Mutations in a nanobody against archaeal SecB

The target is the preprotein translocase subunit SecB from an unclassified Candidatus Altiarchaeales archaeon, possibly a single domain of it: MPVINVRITNINGNRNEKAKIKDNIEIKSNFRIVSTKMEKDNSGENLLRVNFSFDVQYNPSVGDIELKGYLLYKSPDLNKLVKESDDKITLEPDIIKEISTVILRESLLESSMIARKLRLPVPIRLPEITAKFQATEFAKAS

The starting binder is a 114-residue nanobody: QVQLVESGGGLVQAGGSLRLSCAASGSTFNIILMGWYRQAPGKQRELVAAITNQGSIYYADSVKGRFTLSRDNAKNTVYLQMNSLKPEDTAVYYCNVFRFDDYWGQGTQVTVSS

Backbone model:
Amino acid sequence: MPVINVRITNINGNRNEKAKIKDNIEIKSNFRIVSTKMEKDNSGENLLRVNFSFDVQYNPSVGDIELKGYLLYKSPDLNKLVKESDDKITLEPDIIKEISTVILRESLLESSMIARKLRLPVPIRLPEITAKFQATEFAKAS
Amino acid sequence: QVQLVESGGGLVQAGGSLRLSCAASGSTFNIILMGWYRQAPGKQRELVAAITNQGSIYYADSVKGRFTLSRDNAKNTVYLQMNSLKPEDTAVYYCNVFRFDDYWGQGTQVTVSS
């Protein structure tokens, strides 16, 4: 069972107050693994450090959000999932799926909070409220 | 949420070539991996090749040097060029897209006759 720690270390957000907002803002988000490194913890066990970036672009020129951070991945199977050569680390697709899921969840949550502070749409699809309201009685305030 | 359209399978003689394609549509932002798996009768589905959103490509050892994966980002389409085909490559080939979960194509049969 892997141990995964994620830390966002840099947050940048911008809104162009002079942008003319039309019916649709195009939201594009991008996740990137910036670099990887094999490290050892205090107990001498191997772990994988993954430096990442996540950005959200609000087109046309409405705003942007950028997050940078790292993930530490520790697993008994790490040597089977990661192959290190002289100048490269190769990750098996299964570990890429696992780490990217964690990074994307954290990045989408954090960027949604920043988007709200900047009055930009959240970069995730929220459920719609499709309510058929029926009249209900409410207590009068004293 | 992601729709996959596969094409390009068929029957080919050993030593021949085929090119598979898979187009993804729908909610395609934040696709992390695209690629191909295969399943021969009586065997487990195995990874053939996958490409990351950053262009890094992984190949199974059994296909390295013979198969080439490429991607057209504008069309959200991956291509698997299969050269020097062997009877052992006979399988149903499945397009795979990963975006939080796996999405699978219906599969396309590749048959390599000796």

Every structure and binding outcome here is computed, and none comes from an experiment. Residues are numbered sequentially along each chain, not by an antibody scheme.

The site combines a helical face of the target, including P93, I96, K97, S100, L104 and L108, with strand residues S29 to I33 and F54. The binder's CDR1 bridges the two, CDR2 hydrogen-bonds to the strand backbone, and CDR3 lies against the helical face. Each design is compared with the reference, the best design so far, which at first is the starting nanobody.

Here's what N30→Q does to this binder: it leaves predicted affinity about the same. The longer amide in CDR1 keeps the hydrogen bond to target S29, and binder F29 now touches that serine too, with no evident benefit.

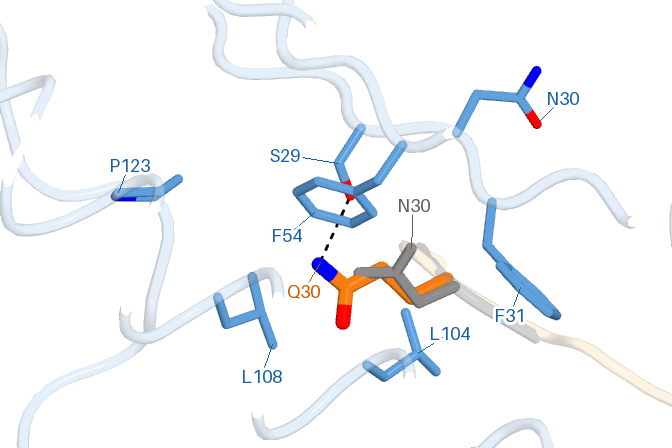
N30→Q near target S29, F54 and L104, with the old side chain gray, the new one orange and target residues blue. Only one of the repeated predictions is pictured each time, with dashes for its possible hydrogen bonds; the text follows the consensus of the predictions, so the two can differ.

With Q54→L, the modelled complex weakens sharply. In CDR2, the glutamine rests against target R32 and I33 and hydrogen-bonds to the I33 backbone. Leucine cannot make that bond, which is a plausible cause, though the variant has no reliable bound structure to inspect.

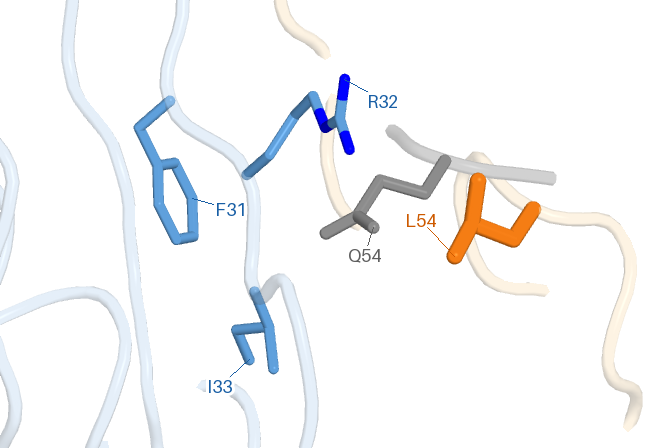
Q54→L beside target F31, R32 and I33.

If N30→F is applied, binding is expected to stay roughly flat. The ring gives up the hydrogen bond to target S29 and lies against S29, F54, L104 and L108. The new nonpolar contact may only just repay the lost bond and the cost of fitting a rigid ring.

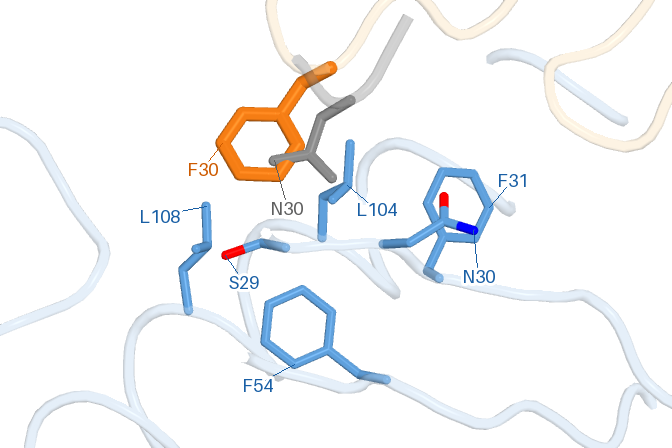
N30→F among target S29, F54, L104 and L108.

The F98→L/D102→H variant shows far poorer predicted binding. Both original CDR3 residues hold target K97, F98 by packing and D102 through a salt bridge. The mutations remove the ring and the negative charge together, and the binder cannot be placed with confidence, so neither can be blamed alone.

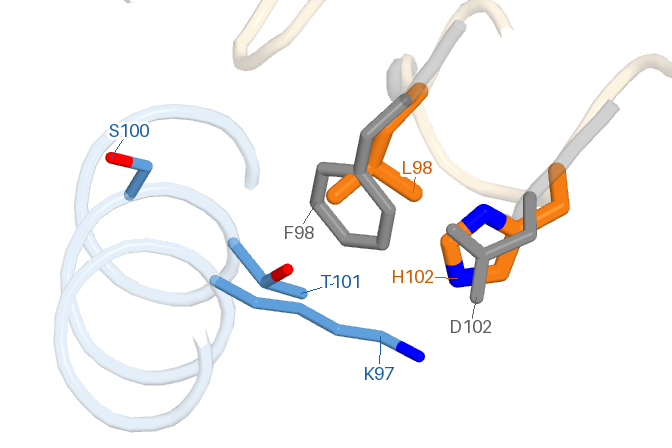
F98→L/D102→H near target K97, S100 and T101.

For Y58→E, the forecast is little change in affinity. This CDR2 position still touches target P93, but its hydrogen bond to target E92 gives way to a close pair of negative charges. Binder Y37 also loses its bond to target K97. The contacts do not explain why this is tolerated.

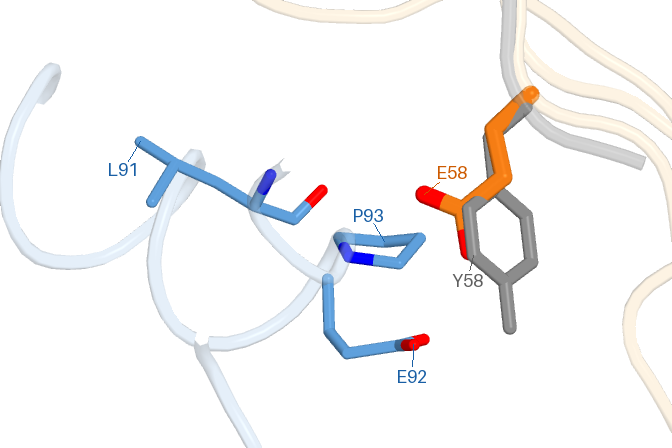
Y58→E beside target L91, E92 and P93.

Here's what I32→H does: it greatly lowers predicted affinity. The CDR1 isoleucine sits between strand and helix, against target F31, S100 and L104. A polar ring probably suits this largely greasy spot badly, although no dependable pose emerges to confirm it.

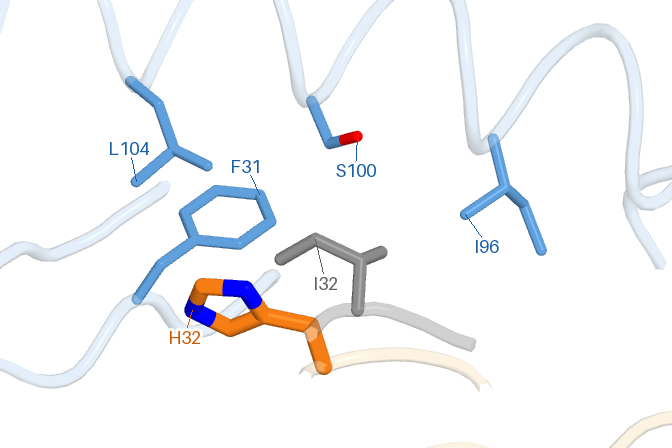
I32→H laid onto the earlier design's pose, with target F31, I96, S100 and L104.

Owing to N30→L, the complex is predicted to strengthen. In place of the hydrogen bond to target S29, leucine nestles against the target's S29, N30, F54, L104 and L108. Phenylalanine reaches much the same patch without a gain, so shape seems to matter as well as hydrophobicity. This design becomes the reference.

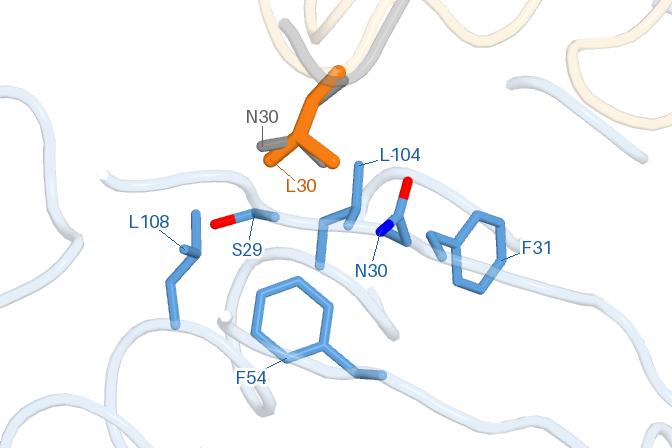
N30→L among target S29, N30, F54, L104 and L108.

If F98→Y is applied to this reference, computed binding stays about level. The ring remains on target K97, and its hydroxyl bonds to target T101. Binder T52, N53 and F100 pick up contacts as well, but none of this yields a clear gain, and F98 stays.

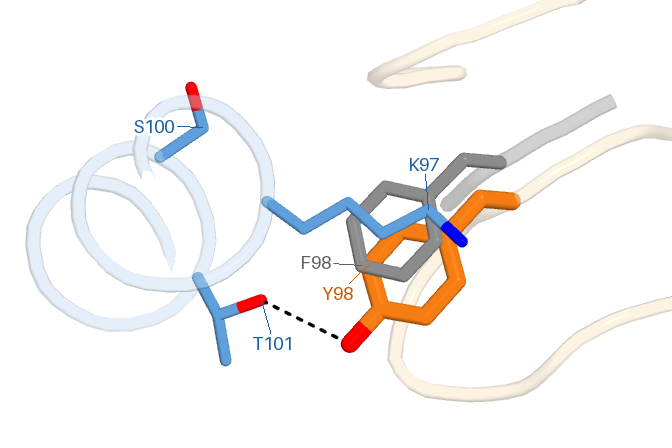
F98→Y beside target K97, S100 and T101.

The F98→W variant shows essentially unchanged binding in the prediction. The larger ring keeps target K97 and spreads onto S100 and T101. There appears to be room here, but little reward for filling it.

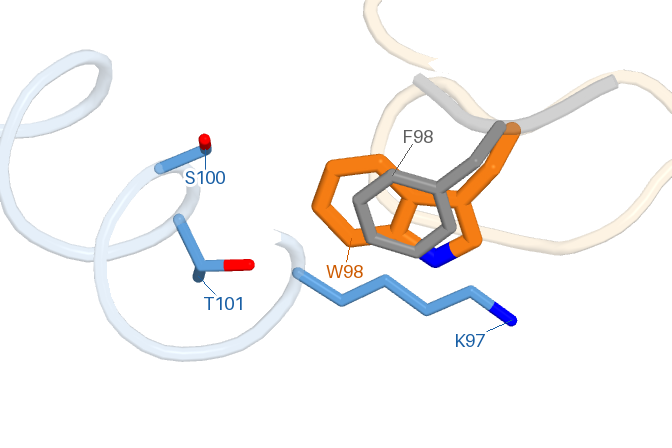
F98→W beside target K97, S100 and T101.

For F98→A, the forecast is a large loss of affinity. Alanine still touches target K97, but binder L33 comes off target I96, and new contacts from binder T52, N53 and N96 do not compensate. Since all three aromatics perform alike, a broad surface over the lysine's aliphatic stem is probably what counts.

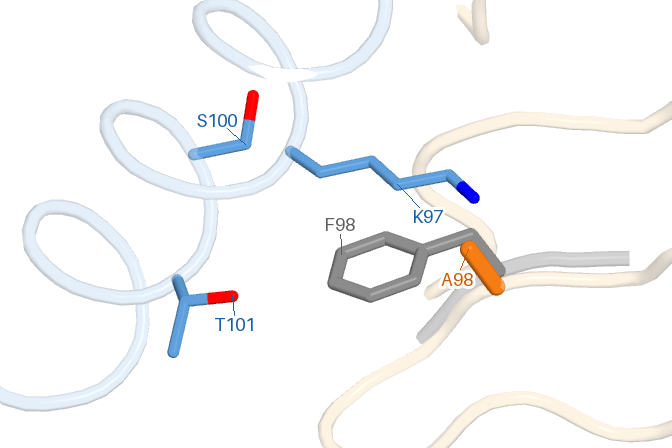
F98→A beside target K97, S100 and T101.

Here's what T52→W does: it lowers predicted affinity. The CDR2 threonine only grazes target I96, whereas tryptophan presses on both I33 and I96. However, binder N53 loses its backbone bond to target F31, and binder L30 leaves target F54, suggesting that the bulk displaces its neighbours.

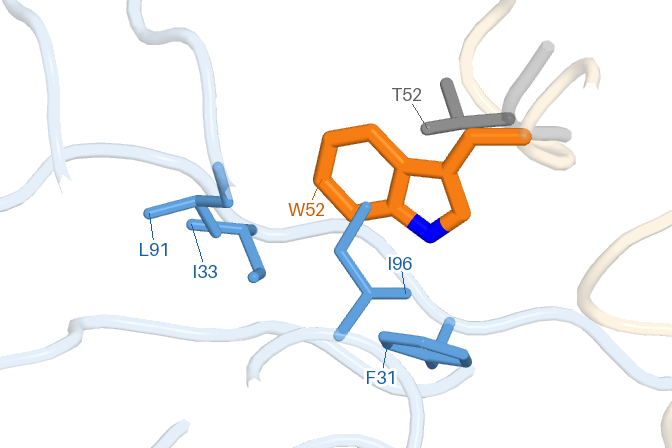
T52→W among target F31, I33, L91 and I96.

With I32→L/D102→S, the modelled complex weakens greatly. Serine cannot form the salt bridge to target K97, and leucine changes the branching of the side chain that meets target F31, S100 and L104. No trustworthy pose results, and the two effects cannot be separated.

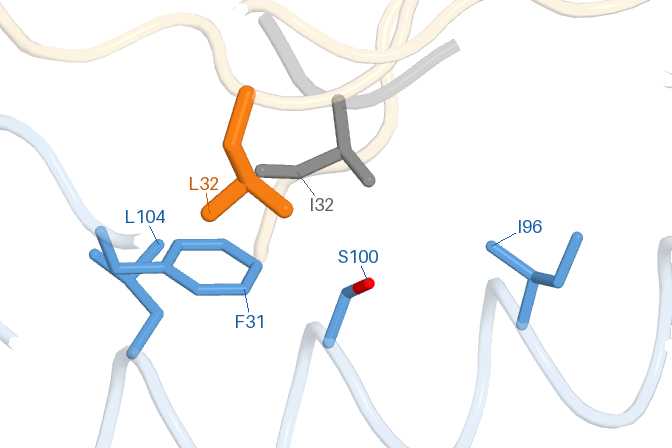
I32→L near target F31, I96, S100 and L104.

If Y58→V is applied, binding is expected to go down. Valine keeps target P93 but no longer reaches E92, and binder L30 slips off target N30 and F54. Glutamate is tolerated here in the starting design, so side-chain reach or valine's branching may matter more than the tyrosine's hydrogen bond.

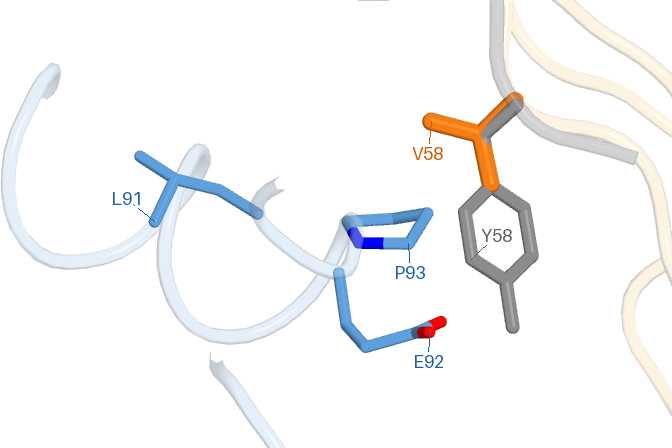
Y58→V beside target L91, E92 and P93.

The L33→F/D102→Y variant shows much poorer computed binding. In the reference, L33 of CDR1 fits against target P93, I96 and K97, while D102 pairs with that lysine. Crowding, loss of the charge or both could be responsible, but the variant's placement is too uncertain to tell.

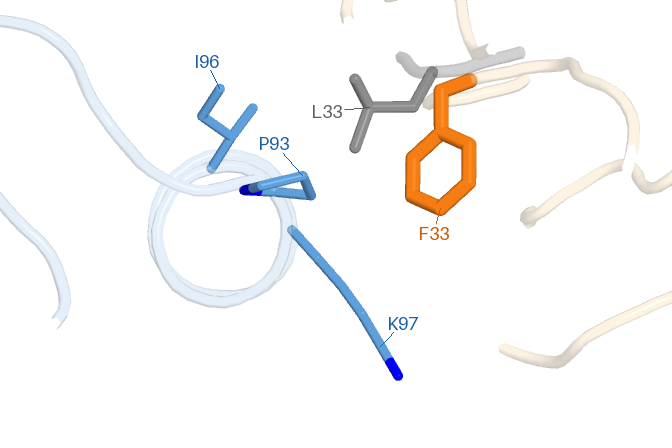
L33→F near target P93, I96 and K97.

For L30→T, the forecast is a loss of affinity. Threonine hydrogen-bonds to the backbone of target S29 but abandons the patch around target F54, L104 and L108. As with asparagine and glutamine, a polar link seems worth less here than leucine's packing.

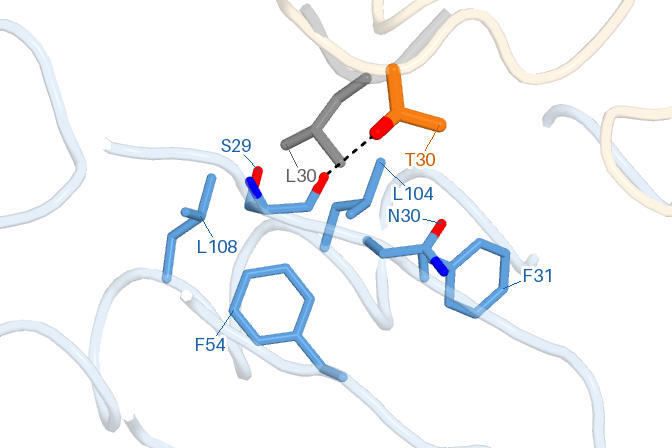
L30→T among target S29, F54, L104 and L108.

Here's what N53→V does: it cuts predicted affinity steeply. Valine touches target F31 but cannot replace the CDR2 asparagine's bond to its backbone. Binder L30 and F100 also lose target F54 and L108, respectively, though binder T52 gains I96. Together with Q54→L, this suggests that the strand needs polar partners.

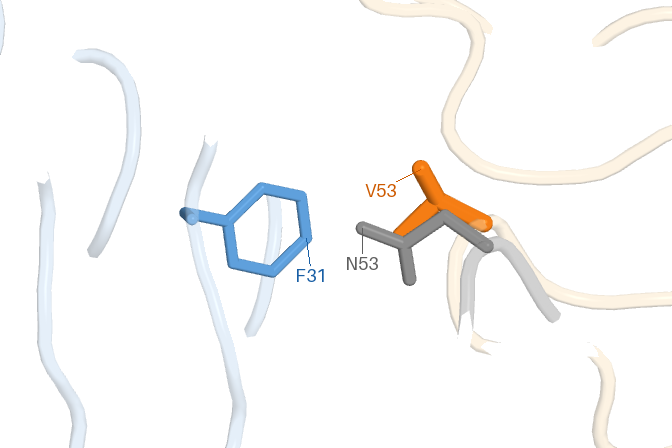
N53→V beside target F31.

Owing to A50→V, the complex is predicted to strengthen. Alanine at this CDR2 position hardly reaches target P93, while valine sits against it, probably filling a small gap. Binder T52 and N53 settle onto target I96 and F31, respectively. The gain comes even though binder Y37 loses its bond to target K97 and binder F100 leaves target L108. The new reference carries L30 and V50.

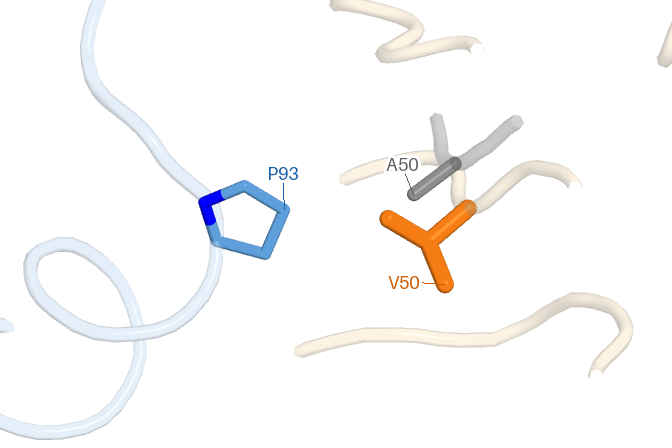
A50→V beside target P93.

If F29→S/R99→K is applied, predicted binding goes up. In CDR1, F29 touches target S29 and L108, whereas the serine makes no lasting contact. In CDR3, neither arginine nor lysine at position 99 steadily engages the target. The contacts do not explain the gain, and neither mutation can be credited alone. Both are kept.

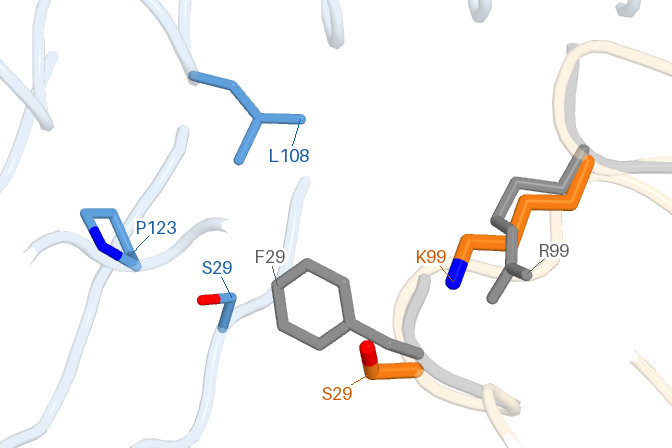
F29→S/R99→K with target S29, L108 and P123.

The best design overall carries F29→S/N30→L/A50→V/R99→K, has a confidently modelled interface and is predicted to bind far better than the start: QVQLVESGGGLVQAGGSLRLSCAASGSTSLIILMGWYRQAPGKQRELVAVITNQGSIYYADSVKGRFTLSRDNAKNTVYLQMNSLKPEDTAVYYCNVFKFDDYWGQGTQVTVSS

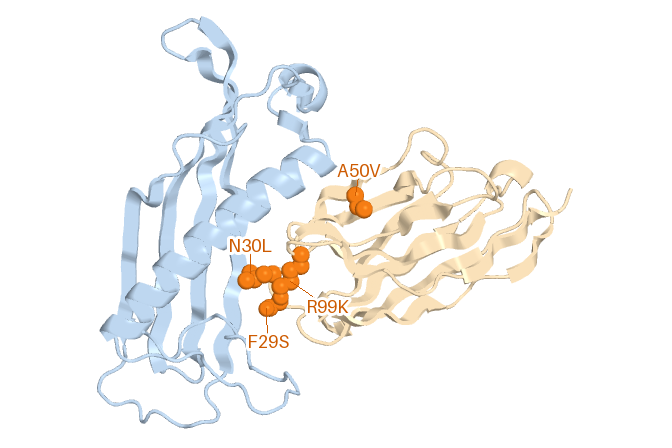
The whole final complex, with the target pale blue, the binder pale orange and the side chains that differ from the start as orange spheres.

The predictions favor a binder that meets this target's nonpolar surfaces with aliphatic side chains of the right size. That means leucine at 30 for the patch of target F54, L104 and L108, and valine at 50 against target P93. Binder I32 and L33 are worth keeping, although L33 is changed only as part of a pair. Along the strand, the predictions favor the amides N53 and Q54, which bond to the backbone of target F31 and I33.

Around target K97, they favor an aromatic residue at binder position 98 and probably aspartate at 102. Every design lacking D102 fares far worse, but each also carries another mutation. Binder Y58 and F100 complete the interface on the helical face, and S29 with K99 in the binder is favored as a pair. The changes to avoid in the binder are a polar residue at 30, histidine at 32, tryptophan's bulk at 52, aliphatic replacements at 53 or 54, valine at 58 and a very small side chain at 98.